The binder covers a surface of the Peptidase M12A domain of nas-9, a zinc metalloproteinase from Caenorhabditis elegans. On one side, strands and loops present aromatic and aliphatic side chains; on the other, a cluster of histidines adjoins a helical stretch of mixed polar and nonpolar character. All structures and binding effects described here are computed, and none has been measured.

Target sequence: SAVQKWDIWKPIQYTLDDSLEESDKKDIRDALHEISINTCILFRYNATPKGYHLNYMKVDSTTFCGLSYVGRTDPANPIYLSFQCGDNRGVAMHETMHALGVSHQHLRLDRDKYIKIDWSNIDPQHYDTFAISDAKLYTSYGTKYAYDSIMHYNAYLGAKDPNKPTMIPLVNPQENTPKLGQRAKLTRGDIRLLKKMYCR

Starting design, an 89-residue minibinder: NDDDELNPEQEEDFQLLKRIAKKMVKEQLEEVPELDSNEEKLASIDEKMDQVLSALKEQLLDFGDIKVERKFLKLMKKMKKEAIKKYVN

Modelled complex:
């Protein structure tokens, strides 16, 4: 399926479901603010949106952090957040990046130049989550591979043996391995990608 | 063993994913009854179910819980078959 981008000539509308606590709403607003101060993308709260919008909702789970479609969906993009994984603002940014059309970093067309995947440590039922993204649907807009991207999974994604990594950086692995999976901030690479996608 | 039992925590996770998936599927398939042909309905169901599956599947990997993932994938296949049966005569 084709990834749909947002039309940003006016602010992207969003709602905050009643399931969210006030501290949750602050985390979401701070996440959106971080995106807006670093890019041309603006967000506007609207309790009763009539067109495309982001719909943030809380789920009670200790086992997953967030859930979003990749790209704009009609008429709403549901974004589910648990607020139970730490780095809650960063998780909200990560899921919002998905809604904006950004896929995971380790699925880039050029990923094999930057990481080695240990297939022997991945359950075959997880192989498709390591399939390189379809170039007709996803592009990296000429940005460099970024190990510290908020959209990169940690080194142990899909591991059969949790003590062994499934993804190993090929470039400066001692320096770059601890960067994989961070959710604390929107990084320079993330910002550059969003600017190339949406800001001329 | 396709019928592997889930422990209570796994069962809670599965029920949460099931509830979310049913809501997402319902929302994505709202337009299907209004399409003109069975061919259009089937194509729409295929596309929309793939979108829901893709979104949920990427998040399941953070759990590392293969039994929940396995049961969820079976659920998605069942829901797709039910949608086809319901909307495509």
């Amino acid at each position: 399926s084709a990834v749909q981008k947002w039309d940003i000539w006016k602010p992207i509308q969003y709602t905050l479901d009643d399931s969210l606590e006030e501290s949750d709403k602050k985390d979401i607003r701070d996440a959106l603010h971080e995106i807006s101060i670093n890019t041309c993308i603006l967000f506007r709260y609207n309790a009763t949106p009539k067109g495309y919008h982001l719909n943030y909702m809380k789920v009670d789970s200790t086992t997953f952090c967030g859930l979003s479609y990749v790209g704009r969906t009609d008429p709403a993009n549901p974004i589910y957040l648990s607020f139970q994984c730490g780095d809650n603002r960063g998780v909200a940014m990560h899921e919002t990046m998905h809604a904006l059309g950004v896929s995971h970093q380790h699925l880039r067309l050029d990923r094999d130049k930057y990481i080695k995947i240990d297939w022997s440590n991945i359950d075959p039922q997880h192989y498709d989550t390591f399939a390189i993204s379809d170039a007709k649907l996803y592009t990296s807009y000429g940005t460099k591979y970024a190990y510290d991207s908020i959209m990169h999974y940690n080194a142990y994604l899909g591991a059969k043996d949790p003590n062994k990594p499934t993804m190993i950086p090929l470039v400066n692995p001692q320096e770059n391995t601890p960067k994989l999976g961070q959710r604390a901030k929107l990084t320079r690479g993330d910002i550059r990608l969003l600017k190339k996608m949406y800001c001329r | 063993n396709d019928d592997d039992e889930l422990n209570p925590e796994q069962e809670e996770d599965f029920q949460l994913l099931k509830r979310i998936a049913k809501k997402m599927v319902k929302e994505q398939l709202e337009e299907v009854p209004e399409l003109d042909s069975n061919e259009e309905k089937l194509a729409s169901i295929d596309e929309k179910m793939d979108q829901v599956l893709s979104a949920l599947k990427e998040q399941l990997l953070d759990f590392g819980d293969i039994k929940v993932e396995r049961k969820f994938l079976k659920l998605m296949k069942k829901m797709k078959k039910e949608a086809i049966k319901k909307y495509v005569n």

At the start, binder helix 1 lies against target Phe64, Tyr69 and Tyr80. Helix 2 runs past target Tyr69 and Leu67 and reaches His104 and Thr129, while helix 3 meets target Asp123, Gln125 and His126. Each variant is built on the best design so far and compared with it.

Variant 1 is Gln51→Leu/Ile66→Val, and if I had to sum up the prediction in a word, it would be better. Leu51 rests on target Tyr69 as the glutamine did, and Val66 keeps the isoleucine's contacts with target Asp123 and Gln125. A nonpolar leucine may suit the tyrosine ring better than an amide does, but neither substitution is tested alone. Both are carried forward.

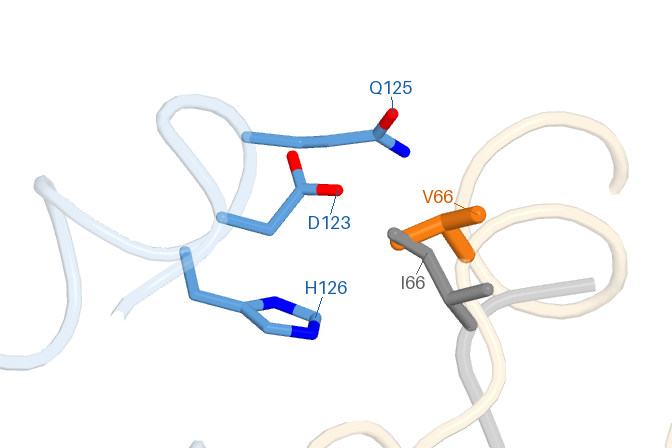
Ile66→Val is shown with the old side chain in gray, the new one in orange, and target Asp123, Gln125 and His126 in blue. In every panel, a dashed line is a polar contact in that particular model; the text follows the consensus of the predictions, so the two can differ.

In this model, variant 2, Ala55→Ile/Gln59→Tyr, appears to leave the binder far worse at binding. Beforehand, Ala55 sits against target Tyr69, while Gln59 touches target Phe64 and hydrogen-bonds to the backbone of Gly66. Afterward, the binder cannot be placed reliably. This stretch of helix 2 may lack room for one or both larger side chains, and the pair is dropped.

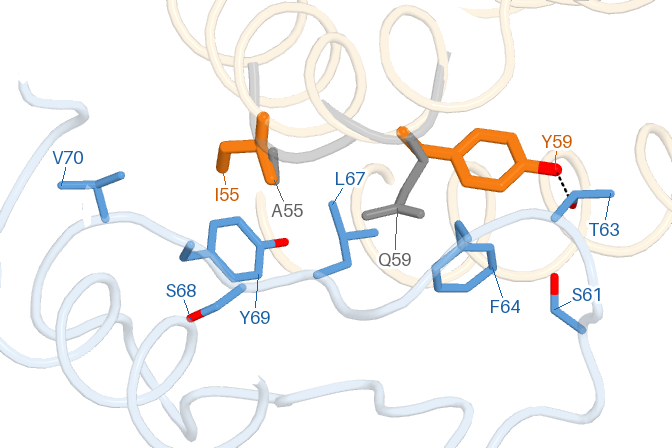
Ala55→Ile/Gln59→Tyr is shown near target Phe64, Leu67 and Tyr69.

The computed binding call for variant 3, Ile20→Met, is a large loss. Ile20, on helix 1, nestles against target Phe64 and Tyr80; with methionine there is no trustworthy arrangement of the complex to inspect. Both residues are hydrophobic, so I infer that isoleucine's compact, branched shape matters here. Ile20 stays.

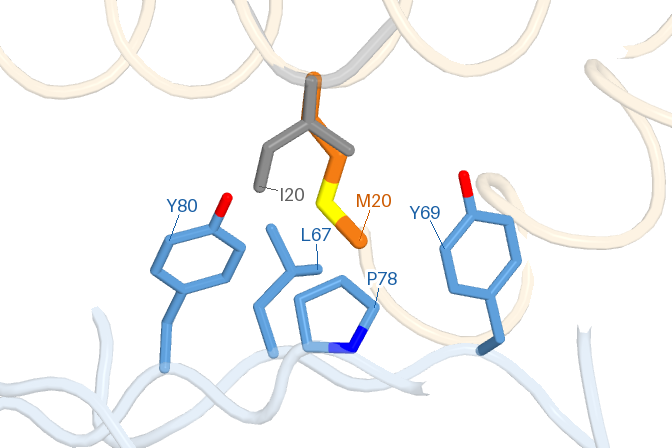
Ile20→Met is shown near target Leu67, Tyr69, Pro78 and Tyr80, with the old binder laid onto the new pose.

In a word, the prediction for variant 4, Lys23→His/Gln59→Met/Leu61→Ser, is worse. His23 gains a hydrogen bond to target Tyr80, but Met59 loses the one to the target's Gly66 backbone. Ser61 only grazes the surface, where leucine lay against target His126, Thr129 and Leu157. Binder Leu16 and Ile20 also come away from target Phe64. The losses plausibly outweigh the new bond, though no single substitution can be blamed. None is kept.

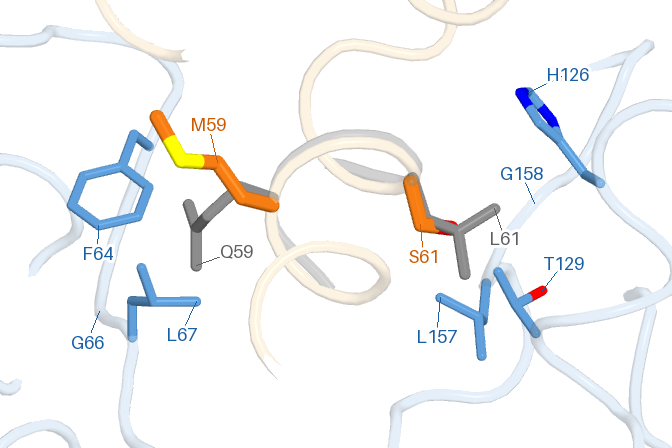
Gln59→Met/Leu61→Ser is shown with target Phe64, Gly66, His126, Thr129 and Leu157.

Variant 5, Glu30→Gln, appears in the model to make the binder better at binding. This helix 1 position has no lasting contact with the target as either residue. The substitution removes a negative charge, but the contacts do not explain the result. Gln30 joins the best design so far.

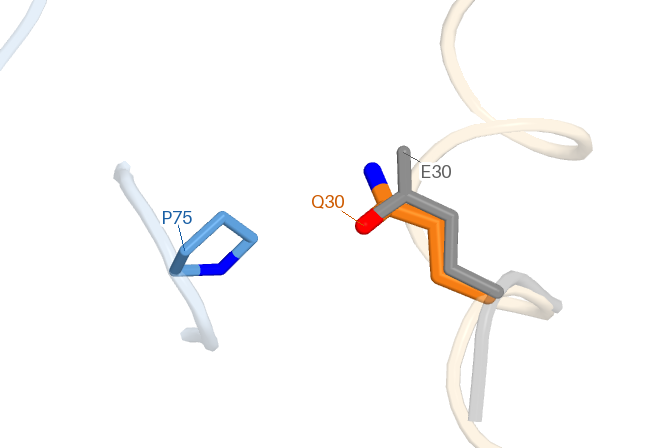
Glu30→Gln is shown with target Pro75.

For variant 6, Asp62→Ile/Phe63→Met/Leu73→Phe, the predicted binding call is a large gain. On helix 2, Asp62 only brushes the target, whereas Ile62 settles on target Cys65. Met63 keeps the contact with target Thr63 but gives up Phe64, and Phe73 on helix 3 just reaches target Gln125. Binder Gln59 trades its hydrogen bond to the backbone of target Gly66 for one to that of Thr63, and binder Gln28 and Glu47 gain hydrogen bonds to target Tyr69 and Ser1, respectively. Replacing a poorly engaged charge with nonpolar packing could help, but the credit belongs to the set. All three are carried forward.

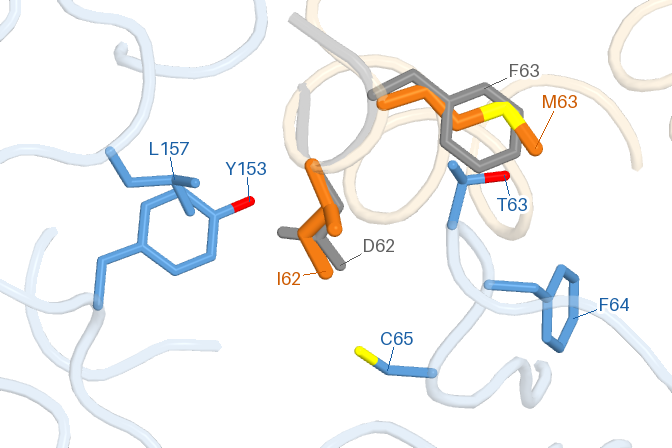
Asp62→Ile/Phe63→Met is shown beside target Thr63, Phe64, Cys65 and Tyr153.

My one-word summary of the prediction for variant 7, Glu58→Gln, is worse. Glu58 on helix 2 hydrogen-bonds to target His94, His98 and His104, and glutamine holds on to His104 alone. The two side chains are nearly the same size, which suggests that the histidine cluster prefers a carboxylate, even with the like charge of target Glu95 nearby. Glu58 is retained.

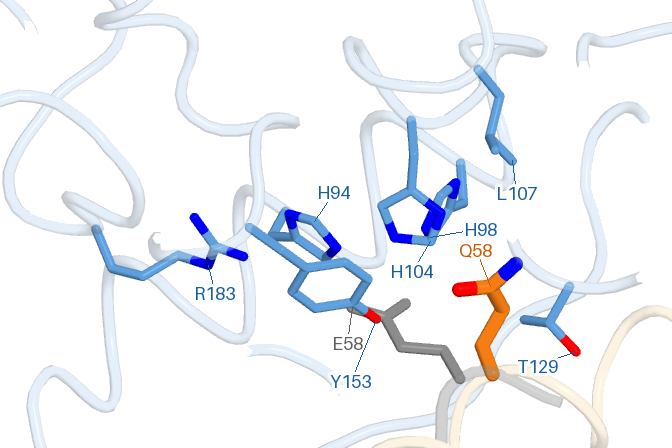
Glu58→Gln is shown among target His94, His98, His104 and Tyr153.

As modelled, variant 8, Lys57→Thr, leaves the binder about as good at binding as before. The lysine's salt bridge to target Asp128 gives way to threonine packing against target Thr129. Either the bridge contributes little or the new contact makes up for it. The substitution is not adopted.

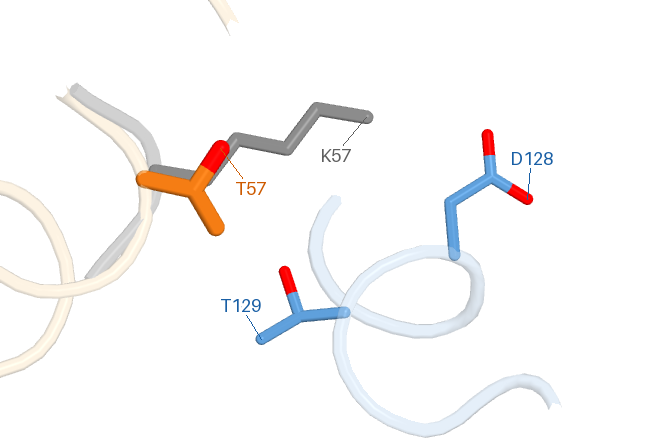
Lys57→Thr is shown next to target Asp128 and Thr129.

The modelled binding call for variant 9, Leu56→Phe, is a gain. Both side chains reach from helix 2 to target Leu67, and the broader aromatic ring may cover that leucine more fully. The improvement comes even though binder Gln28 loses its hydrogen bond to target Tyr69. Phe56 becomes part of the best design so far.

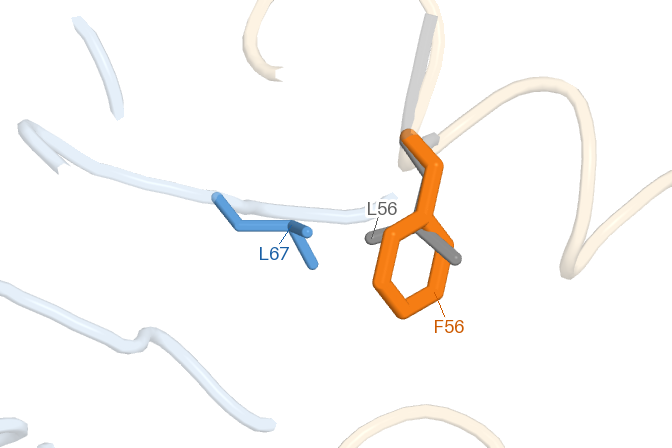
Leu56→Phe is shown with target Leu67.

Summed up in a word, variant 10, Glu58→Asp, is predicted to be neutral. Aspartate hydrogen-bonds to target His104 and Tyr153, giving up glutamate's bonds to target His94 and His98 and its salt bridge to Arg183. Set beside the glutamine result, this suggests that the negative charge matters more than the exact partners it reaches. The design keeps glutamate.

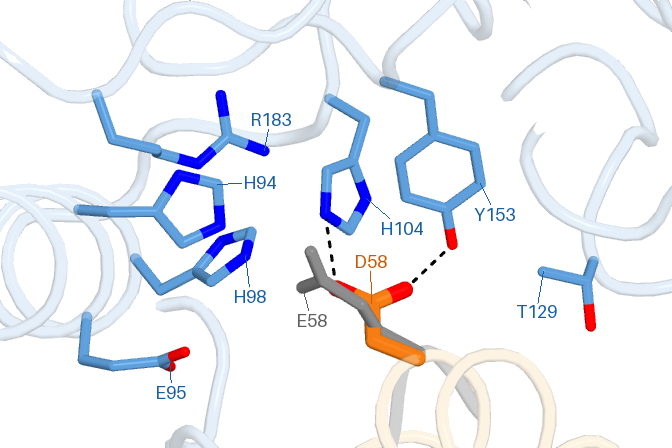
Glu58→Asp is shown among target His94, His98, His104, Tyr153 and Arg183.

In this model, variant 11, Val52→Ile/Lys57→Ser/Glu58→Phe, appears to weaken binding. Ile52 stays on target Tyr69, while Ser57 loses the salt bridge to target Asp128. Phe58 spreads over a wide patch that includes target His104, Leu107 and Tyr153, but makes none of glutamate's polar interactions. Loss of that carboxylate is a reasonable suspect, although the other substitutions may contribute. All three are set aside.

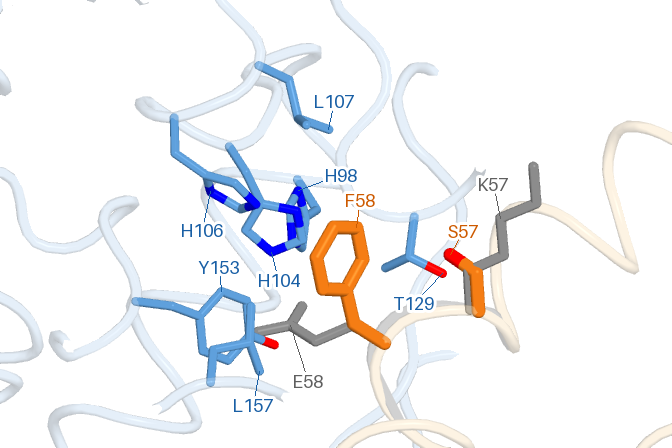
Lys57→Ser/Glu58→Phe is shown near target His104, Leu107, Thr129 and Tyr153.

The computed call for variant 12, Met63→His, is essentially no change in binding. In the best design so far, binder Met63 touches both Thr63 and Phe64 of the target, and histidine keeps only Thr63. Meanwhile, binder Leu17 replaces Leu16 against target Phe64. The position seems to tolerate a more polar side chain, but methionine remains.

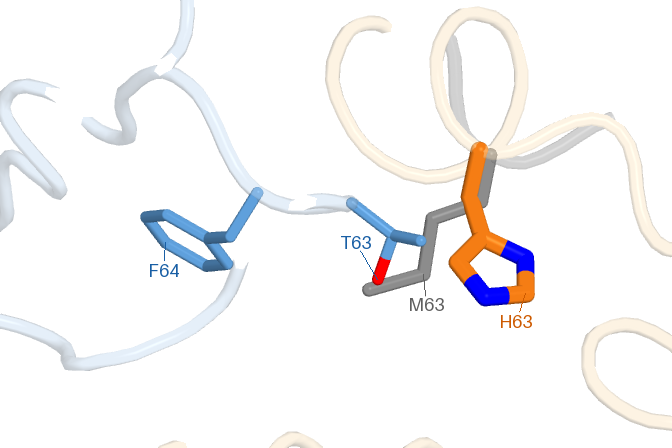
Met63→His is shown beside target Thr63 and Phe64.

If one word has to cover the prediction for variant 13, Met24→Leu, it is neutral. Met24 on helix 1 lies across target Leu67, Tyr69 and Tyr80. Leucine meets target Tyr69 and Pro78 instead, and binder Ala55 picks up target Leu67. This looks like an even exchange of nonpolar contacts, and Met24 stays.

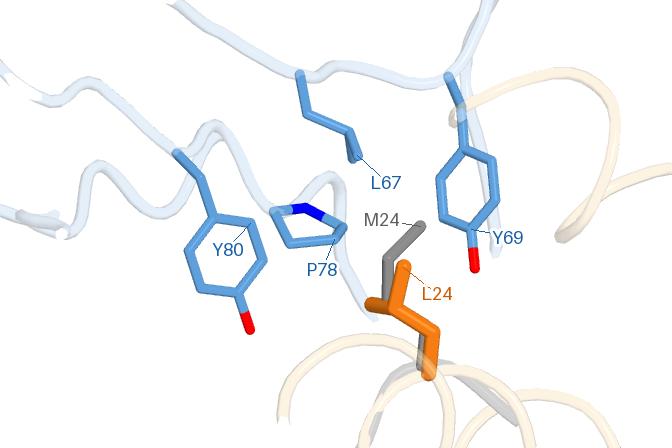
Met24→Leu is shown with target Leu67, Tyr69, Pro78 and Tyr80.

Variant 14, Met63→Leu, appears to leave modelled binding no better or worse. Leucine only skims target Thr63 and loses Phe64, while binder Leu17, Gln28 and Val66 gain contacts with target Phe64, Tyr69 and Asp123, respectively. These may compensate, or methionine's packing may simply count for little. Leucine is not taken forward.

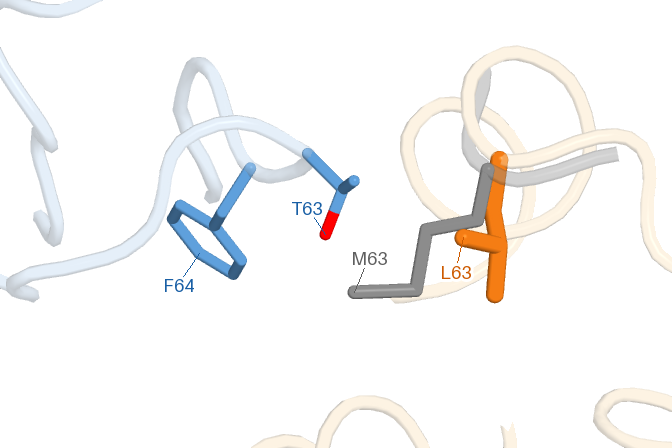
Met63→Leu is shown near target Thr63 and Phe64.

For variant 15, Met63→Ile, the predicted binding call is no real change. Isoleucine makes only a glancing contact with target Thr63, in place of methionine's packing on that residue and Phe64. With histidine, leucine and isoleucine all faring about as well as methionine, I infer that binder position 63 is permissive. The design is left as it is.

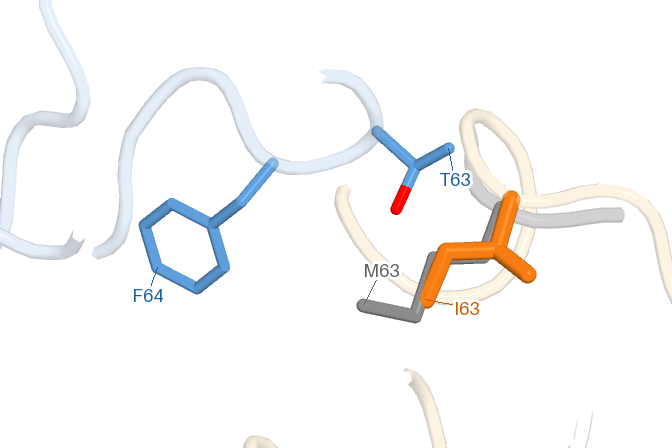
Met63→Ile is shown next to target Thr63 and Phe64.

The word for variant 16, Gln28→Trp/Lys57→Asn/Val66→Ser, is worse, as far as predicted binding goes. Despite its size, Trp28 hardly reaches target Tyr69, on which the glutamine rested. Asn57 exchanges the salt bridge to target Asp128 for contact with Thr129, and Ser66 loses valine's light touch on target Asp123 and Gln125. Binder Met24 also leaves target Tyr80, and binder Glu58 loses its bond to target His98. The effects cannot be separated, and the set is dropped.

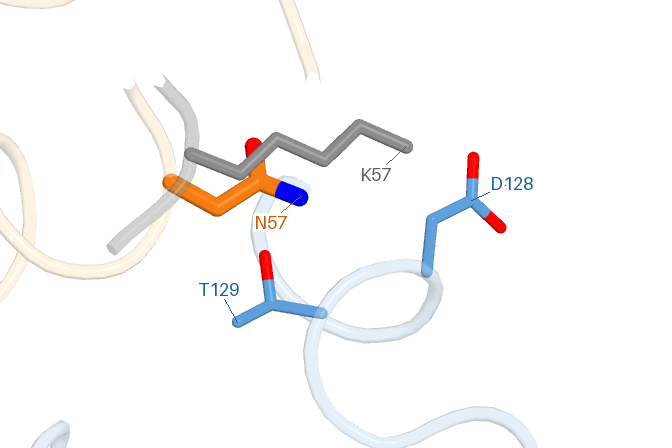
Lys57→Asn is shown with target Asp128 and Thr129.

In the model, variant 17, Glu27→Asn/Glu47→Ala, seems to leave binding about where it was. Glu27 on helix 1 and Glu47 on helix 2 only brush target Pro78 and Ser1, respectively. Asn27 leans on target Pro75, and Ala47 has no persistent partner. Such marginal contacts may explain why removing both charges makes so little difference. Neither substitution is kept.

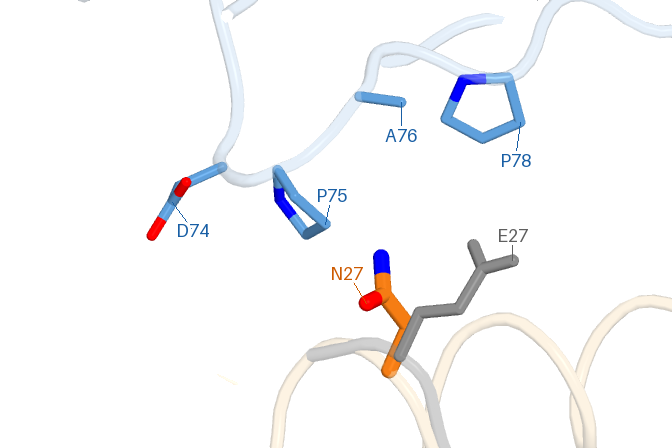
Glu27→Asn is shown near target Asp74, Pro75, Ala76 and Pro78.

The best design overall is variant 9, which carries Glu30→Gln/Gln51→Leu/Leu56→Phe/Asp62→Ile/Phe63→Met/Ile66→Val/Leu73→Phe. It is predicted to bind far better than the starting design, and its interface is modelled with confidence.

Final sequence: NDDDELNPEQEEDFQLLKRIAKKMVKEQLQEVPELDSNEEKLASIDEKMDLVLSAFKEQLLIMGDVKVERKFFKLMKKMKKEAIKKYVN

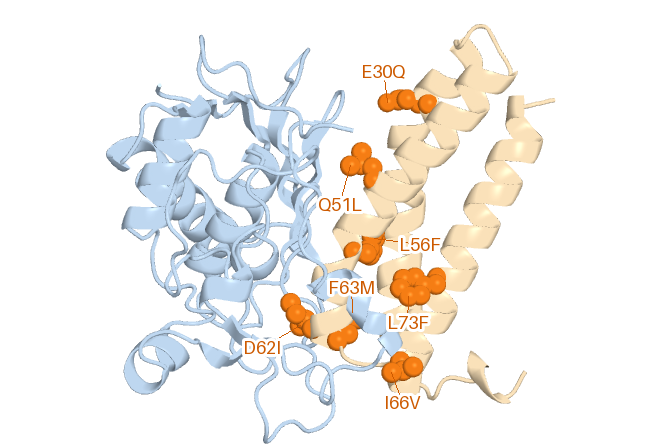
The whole final complex is shown with the target in pale blue, the binder in pale orange, and the side chains that differ from the start as orange spheres.

The predictions favor a binder that lays well-fitted nonpolar side chains over target Phe64, Leu67, Tyr69 and Tyr80. On the binder, the clearest preferences are isoleucine over methionine at position 20 and phenylalanine over leucine at 56, while 24 accepts methionine or leucine. Leu51 on target Tyr69 and Ile62 on target Cys65 fit the same pattern, although each is supported only as part of a group, as are binder Val66 and Phe73. Binder Gln30 is favored for reasons the contacts do not reveal.

Facing the target's histidine cluster, the predictions favor a carboxylate at binder position 58, either glutamate or aspartate. Grouped substitutions also suggest keeping a small residue at 55, a glutamine at 59 to hydrogen-bond with the target backbone, and a leucine at 61 against target His126, Thr129 and Leu157. Binder positions 27, 47, 57 and 63 allow some latitude. The changes to avoid are neutralizing position 58, putting methionine at 20, and enlarging 55 and 59 together.